The target is a glycosyltransferase family 4 protein from Thermomonas sp. HDW16.

Target sequence: MVKGADFIENAIRALQVAGIRATIHLVGGARVDAYYGAGVQVVRHGHASHQELAEIFGGADCLLLPSRLESFGMVVLEAMAAGMSVIVSDWVGAAALVDHGVNGWRFGDTFEAFLERVLWCADNVDLVRAMRPACVETARRNSWEAYQQRAVNIVRNVTRGS

Starting nanobody, numbered sequentially: QVQLVESGGGLVQPGGSLRLSCAASGISFIILSMGWYRQAPGKQRELVARSLYARTTNYADSVKGRFTISRDNDKSTVYLQMNSLKPEDTAVYYCNIKSINTVTGEFEDSWGQGTQVTVSS

All structures and effects on binding described here are computed predictions, not measurements.

## Round 1: Phe107

Modeling suggests that with Phe107→Gly, in CDR3, the binder loses affinity for the target. Phe107 rests against Arg13, Ala14 and Val17 on a target helix, whereas the glycine variant cannot be placed with confidence. Removing the side chain probably uncovers this patch and loosens the loop. The starting design remains the template, the best design so far and the base for the next mutation.

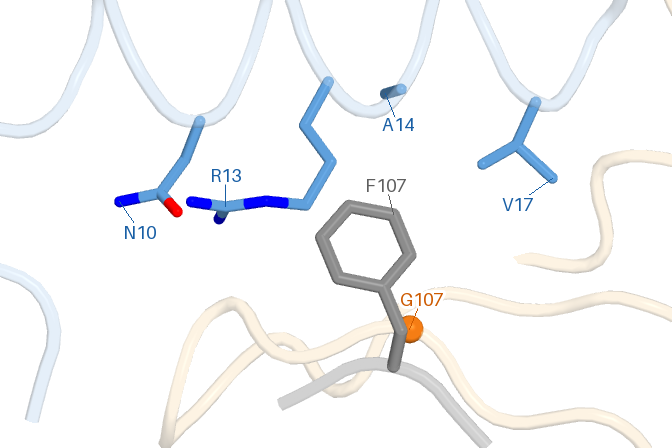
Phe107→Gly, with the old side chain in gray, the new residue in orange, and target Asn10, Arg13, Ala14 and Val17 in blue. Throughout, dashed lines are the polar contacts of just the one model drawn; some don't hold up in repeat predictions, and the text doesn't count them.

## Round 2: Ala54

Predicted binding by the Ala54→Phe variant trails that of the template. This CDR2 alanine only grazes target Ala18, Ile20 and Asp123, and with phenylalanine no reliable complex emerges. The ring may be too large for the space.

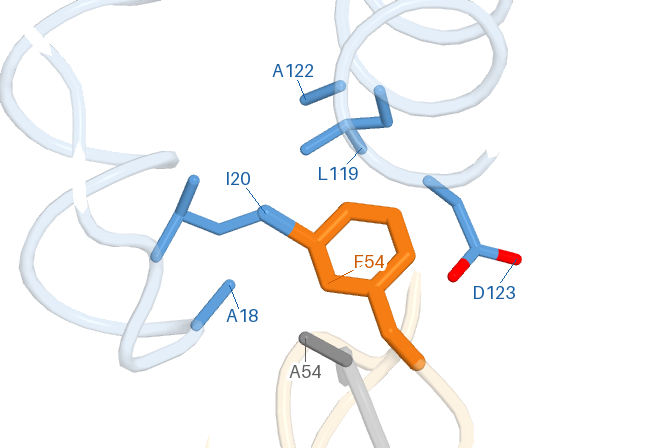
Ala54→Phe beside target Ala18, Ile20, Leu119 and Asp123.

## Round 3: Gly105

The model says Gly105→Thr, in CDR3, strengthens the interface. Glycine hardly reaches target Val2 and Asn10, while threonine hydrogen-bonds to Asn10 and packs against both it and Phe111. Binder Leu52 also gains contact with target Gly19. A side chain here appears to engage surface that was going unused, and Thr105 enters the template.

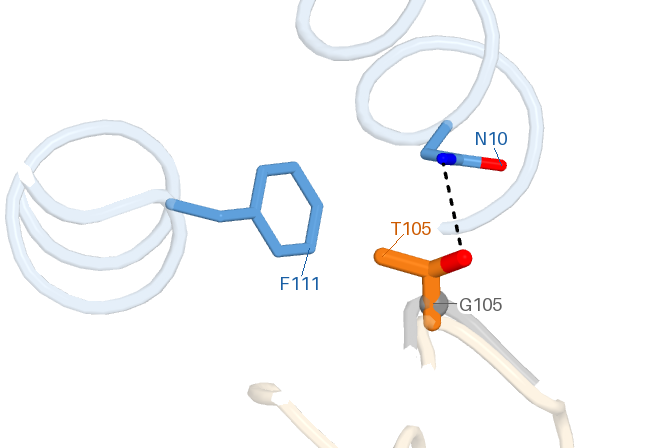
Gly105→Thr with target Asn10 and Phe111.

## Round 4: Thr105

Modeling suggests that the binder keeps about the same affinity upon Thr105→Gln. Glutamine reproduces the hydrogen bond to target Asn10 and the packing against Asn10 and Phe111, so either polar side chain seems able to do the job. The template keeps threonine.

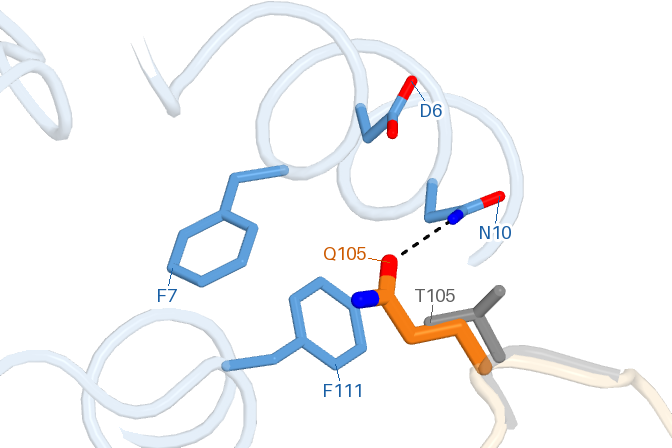
Thr105→Gln near target Asp6, Phe7, Asn10 and Phe111.

## Round 5: Ile100

Computed binding by the Ile100→Phe variant falls short of the template's. Both side chains reach from CDR3 to target Phe111, but in the variant, binder Thr105 stops packing against target Asn10 and Phe111 and meets Val2 instead. The larger ring may crowd this nearby loop residue out of place.

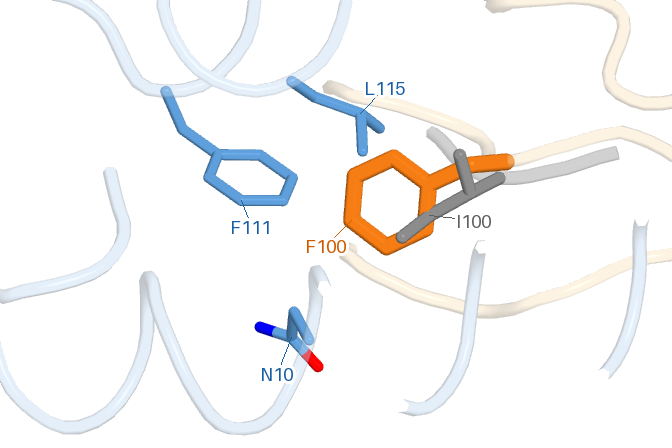
Ile100→Phe with target Asn10, Phe111 and Leu115.

## Round 6: Ile30 and Arg55

The model says Ile30→Leu together with Arg55→Tyr greatly weakens the interface. In CDR1, leucine keeps target Leu115 and Glu116 but loses Glu112. In CDR2, arginine forms a salt bridge with target Asp123 and a hydrogen bond to its backbone, while the uncharged tyrosine finds no lasting partner.

Binder Leu52 and Tyr53 also lose their hold on target Ala18, including the backbone hydrogen bond from Tyr53, although Ala54 gains contact with target Asp123. Disruption of CDR2 is a plausible cause, but the two mutations are not separated here.

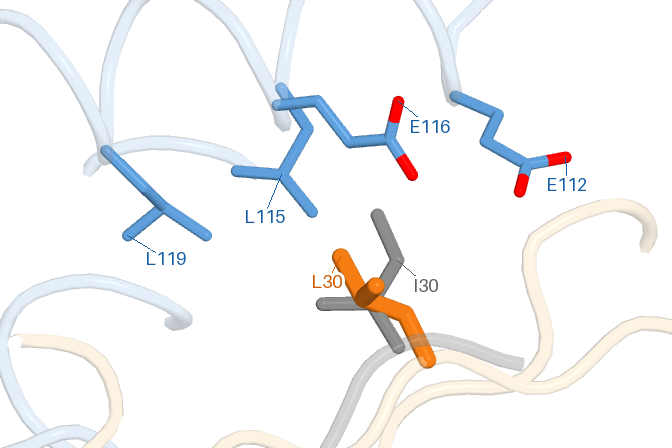
Ile30→Leu with target Glu112, Leu115, Glu116 and Leu119.

## Round 7: Phe107

Modeling suggests that affinity is roughly retained upon Phe107→Val. Valine gives up target Ala14 but still lies against Arg13 and Val17. Set beside the glycine result, this implies that the position needs some nonpolar bulk, though not necessarily a ring. Phe107 stays in the template.

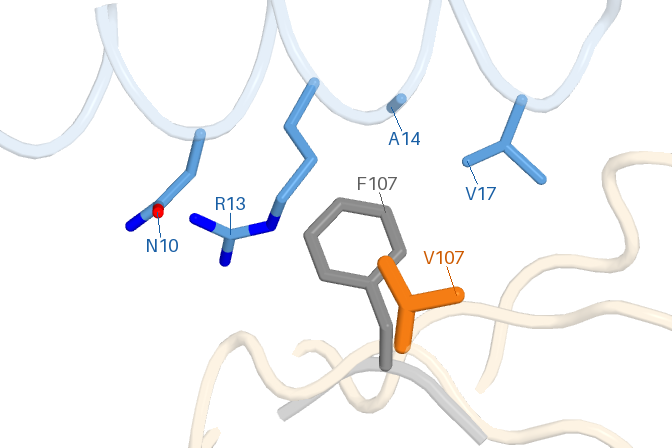
Phe107→Val facing target Asn10, Arg13, Ala14 and Val17.

## Round 8: Ile100

Predicted binding by the Ile100→Val variant surpasses that of the template. Isoleucine packs against target Phe111, whereas the shorter valine just brushes Phe111 and Leu115, and the salt bridge from binder Arg55 to target Asp123 disappears. These contacts do not explain the gain, although the phenylalanine result also hints that space here is tight. Val100 is carried forward.

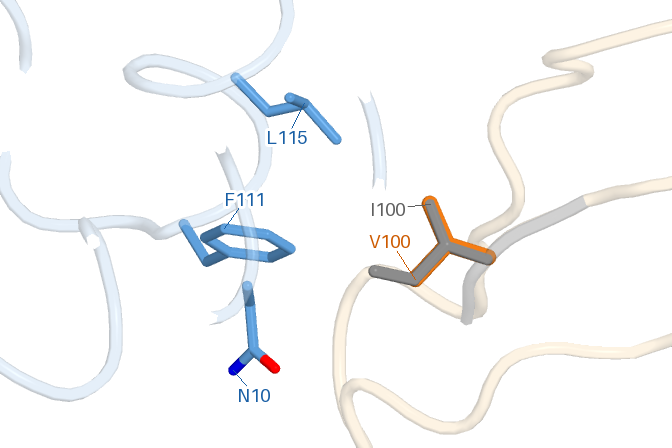
Ile100→Val near target Asn10, Phe111 and Leu115.

## Round 9: Ser33 and Lys98

The model says Ser33→Thr with Lys98→Asp severely weakens the interface. In the template, Lys98 of CDR3 leans on target Val17 and Ser33 of CDR1 skims it, but the variant has no dependable placement. Aspartate reverses the charge and lacks lysine's long hydrocarbon stem, which could suit a nonpolar partner poorly. The threonine may also contribute.

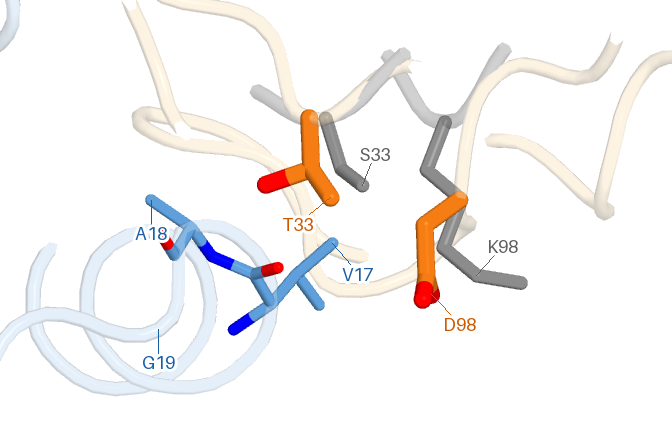
Ser33→Thr and Lys98→Asp laid onto the template's pose, near target Val17, Ala18 and Gly19.

## Round 10: Arg55 and Val100

Modeling suggests that the binder loses much of its affinity upon Arg55→Ala and Val100→Pro. Both original residues make only light contact, Arg55 with target Asp123 and Val100 with target Phe111 and Leu115, yet the variant cannot be positioned reliably. Proline may distort CDR3, or the arginine's charge may matter even without a salt bridge.

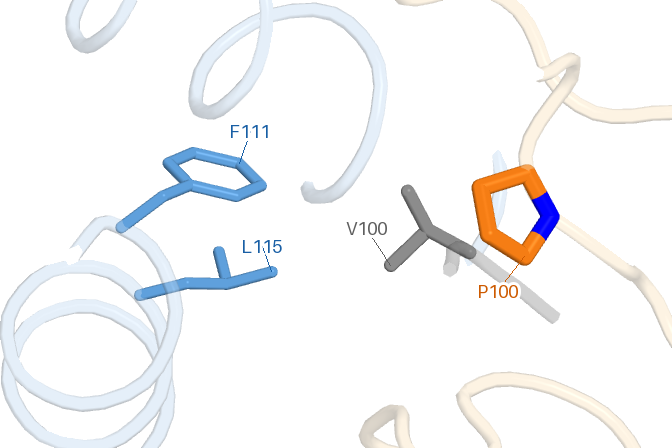
Val100→Pro laid onto the template's pose, beside target Phe111 and Leu115.

## Round 11: Leu32 and Phe107

Predicted binding by the variant carrying Leu32→Ile and Phe107→Gly falls far behind the template's. Leu32 in CDR1 covers target Ala14, Val17 and Ala18, overlapping the patch under Phe107, and with both changed the bound arrangement is uncertain. Gly107 was already unfavorable in an earlier template, so the isoleucine's share of the loss is unknown.

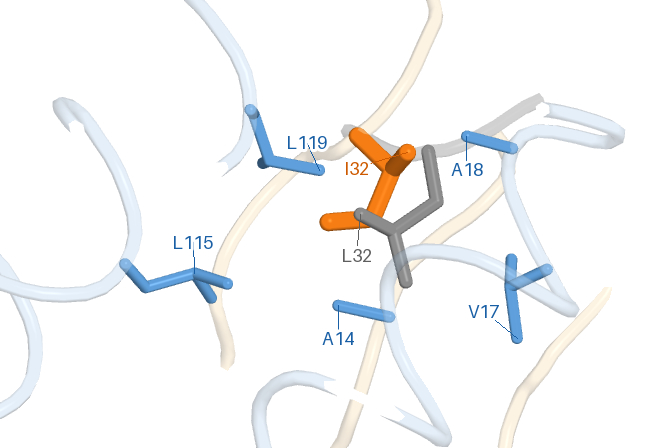
Leu32→Ile with target Ala14, Val17, Ala18, Leu115 and Leu119.

## Round 12: Lys98

The model says Lys98→Ile weakens the interface sharply. Isoleucine still touches target Val17. Binder Ala54 gains a backbone hydrogen bond with target Ala18 and contact with Ile20, while binder Thr105 trades packing against target Asn10 for a hydrogen bond. These shifts do not account for so large a loss, and lysine's charge or flexibility may be what counts.

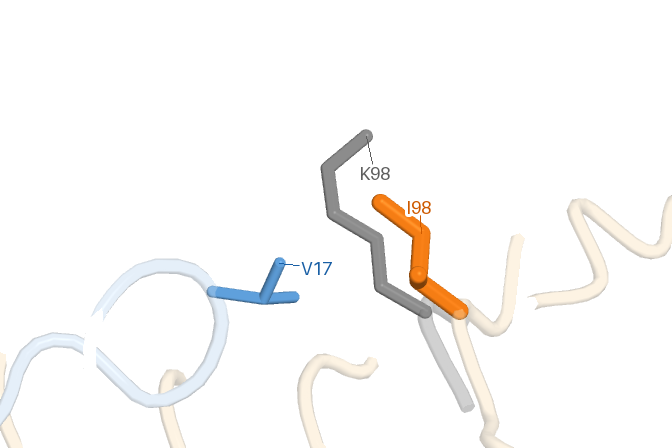
Lys98→Ile beside target Val17.

## Round 13: Ser33

Modeling suggests that affinity drops upon Ser33→Trp. Despite its size, tryptophan makes only the same glancing contact with target Val17 as serine. The contacts offer no clear cause, though the ring could be hard to accommodate among the binder's own loops.

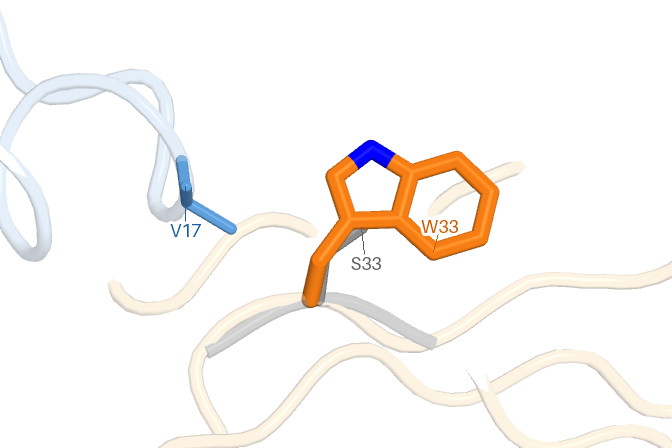
Ser33→Trp near target Val17.

## Round 14: Ile30

Computed binding by the Ile30→Leu variant trails that of the template. Both isomers lie against target Leu115 and Glu116, so the contacts leave the loss unexplained. Isoleucine's branch next to the backbone may fit this helix surface better.

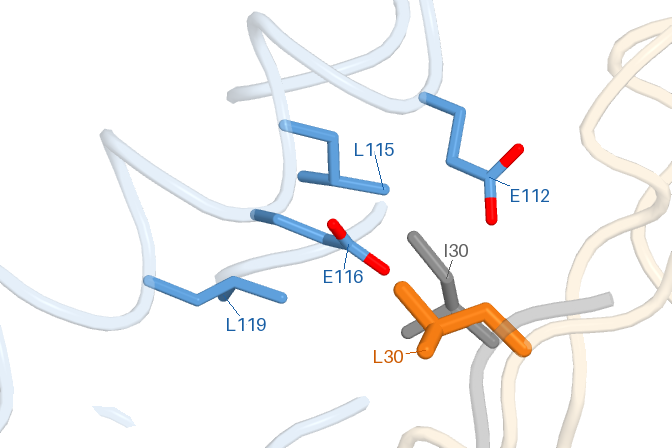
Ile30→Leu facing target Glu112, Leu115, Glu116 and Leu119.

## Round 15: Leu32

The model says Leu32→Pro makes the interface much weaker. Proline keeps target Ala18 and reaches Leu119 but abandons Ala14 and Val17, and binder Tyr53 loses target Ile20. Its compact ring probably cannot span the nonpolar patch as leucine does, and it may also bend CDR1.

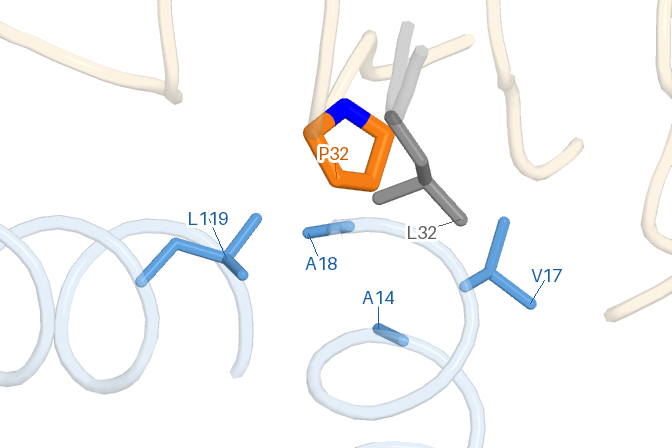
Leu32→Pro with target Ala14, Val17, Ala18 and Leu119.

## Round 16: Ile30 and Arg55

Modeling suggests a large loss of affinity upon Ile30→Gly and Arg55→Asn. Glycine makes no consistent contact where isoleucine met target Leu115 and Glu116, while asparagine, like arginine, only skims target Asp123. Lost packing at position 30 is the visible change, but neither mutation is tested alone.

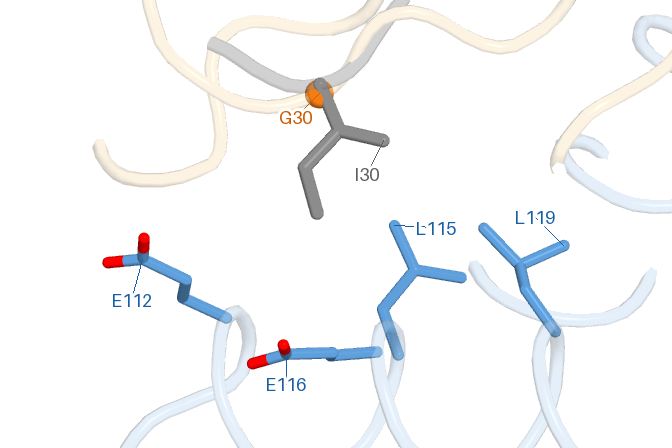
Ile30→Gly near target Glu112, Leu115, Glu116 and Leu119.

## Round 17: Ala54 and Thr105

Predicted binding by the variant with Ala54→Ser and Thr105→Met exceeds that of the template. Where alanine merely brushed target Asp123, serine hydrogen-bonds to the backbone of target Gly19. The long, flexible methionine keeps threonine's packing against target Asn10 and Phe111 and extends it to Asp6 and Phe7.

Binder Arg55 also regains its salt bridge with target Asp123, and binder Phe107 picks up target Asn10. Either mutation could drive the gain, and both enter the template.

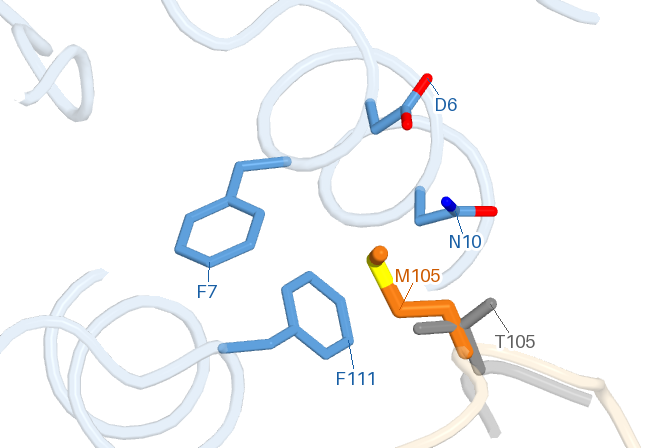
Thr105→Met among target Asp6, Phe7, Asn10 and Phe111.

## What the target wants

The best design is the one from round 17, which differs from the start by Ala54→Ser, Ile100→Val and Gly105→Met. Its interface is modeled with confidence, and it is predicted to bind far better than the starting nanobody.

Final sequence: QVQLVESGGGLVQPGGSLRLSCAASGISFIILSMGWYRQAPGKQRELVARSLYSRTTNYADSVKGRFTISRDNDKSTVYLQMNSLKPEDTAVYYCNIKSVNTVTMEFEDSWGQGTQVTVSS

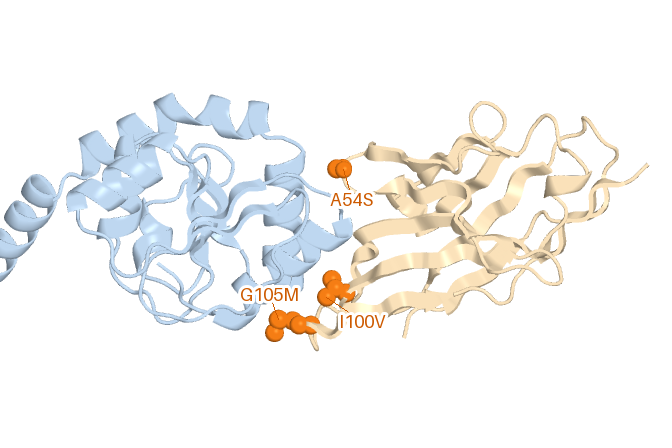
The final complex, with the target in pale blue, the binder in pale orange and the side chains that differ from the start as orange spheres.

The predictions favor nonpolar cover over the target's helices. Binder Leu32 and Phe107 share the patch around target Ala14 and Val17, with valine tolerated at 107, and Ile30 is preferred to leucine against target Leu115 and Glu116. Beside target Val17, they favor keeping binder Lys98. Position 105 does best with a side chain that reaches target Asn10 and Phe111: threonine, glutamine or, alongside Ser54, methionine.

CDR2 supplies the polar links in the final model, with Tyr53 and Ser54 bonding to the backbone of target Ala18 and Gly19, and Arg55 pairing with target Asp123. The predictions favor modest side chains at binder positions 33, 54 and 100 and disfavor aromatic rings at all three. They also argue against glycine at 107 and proline at 32, and less certainly against glycine at 30 and proline at 100, which appear only in paired mutations.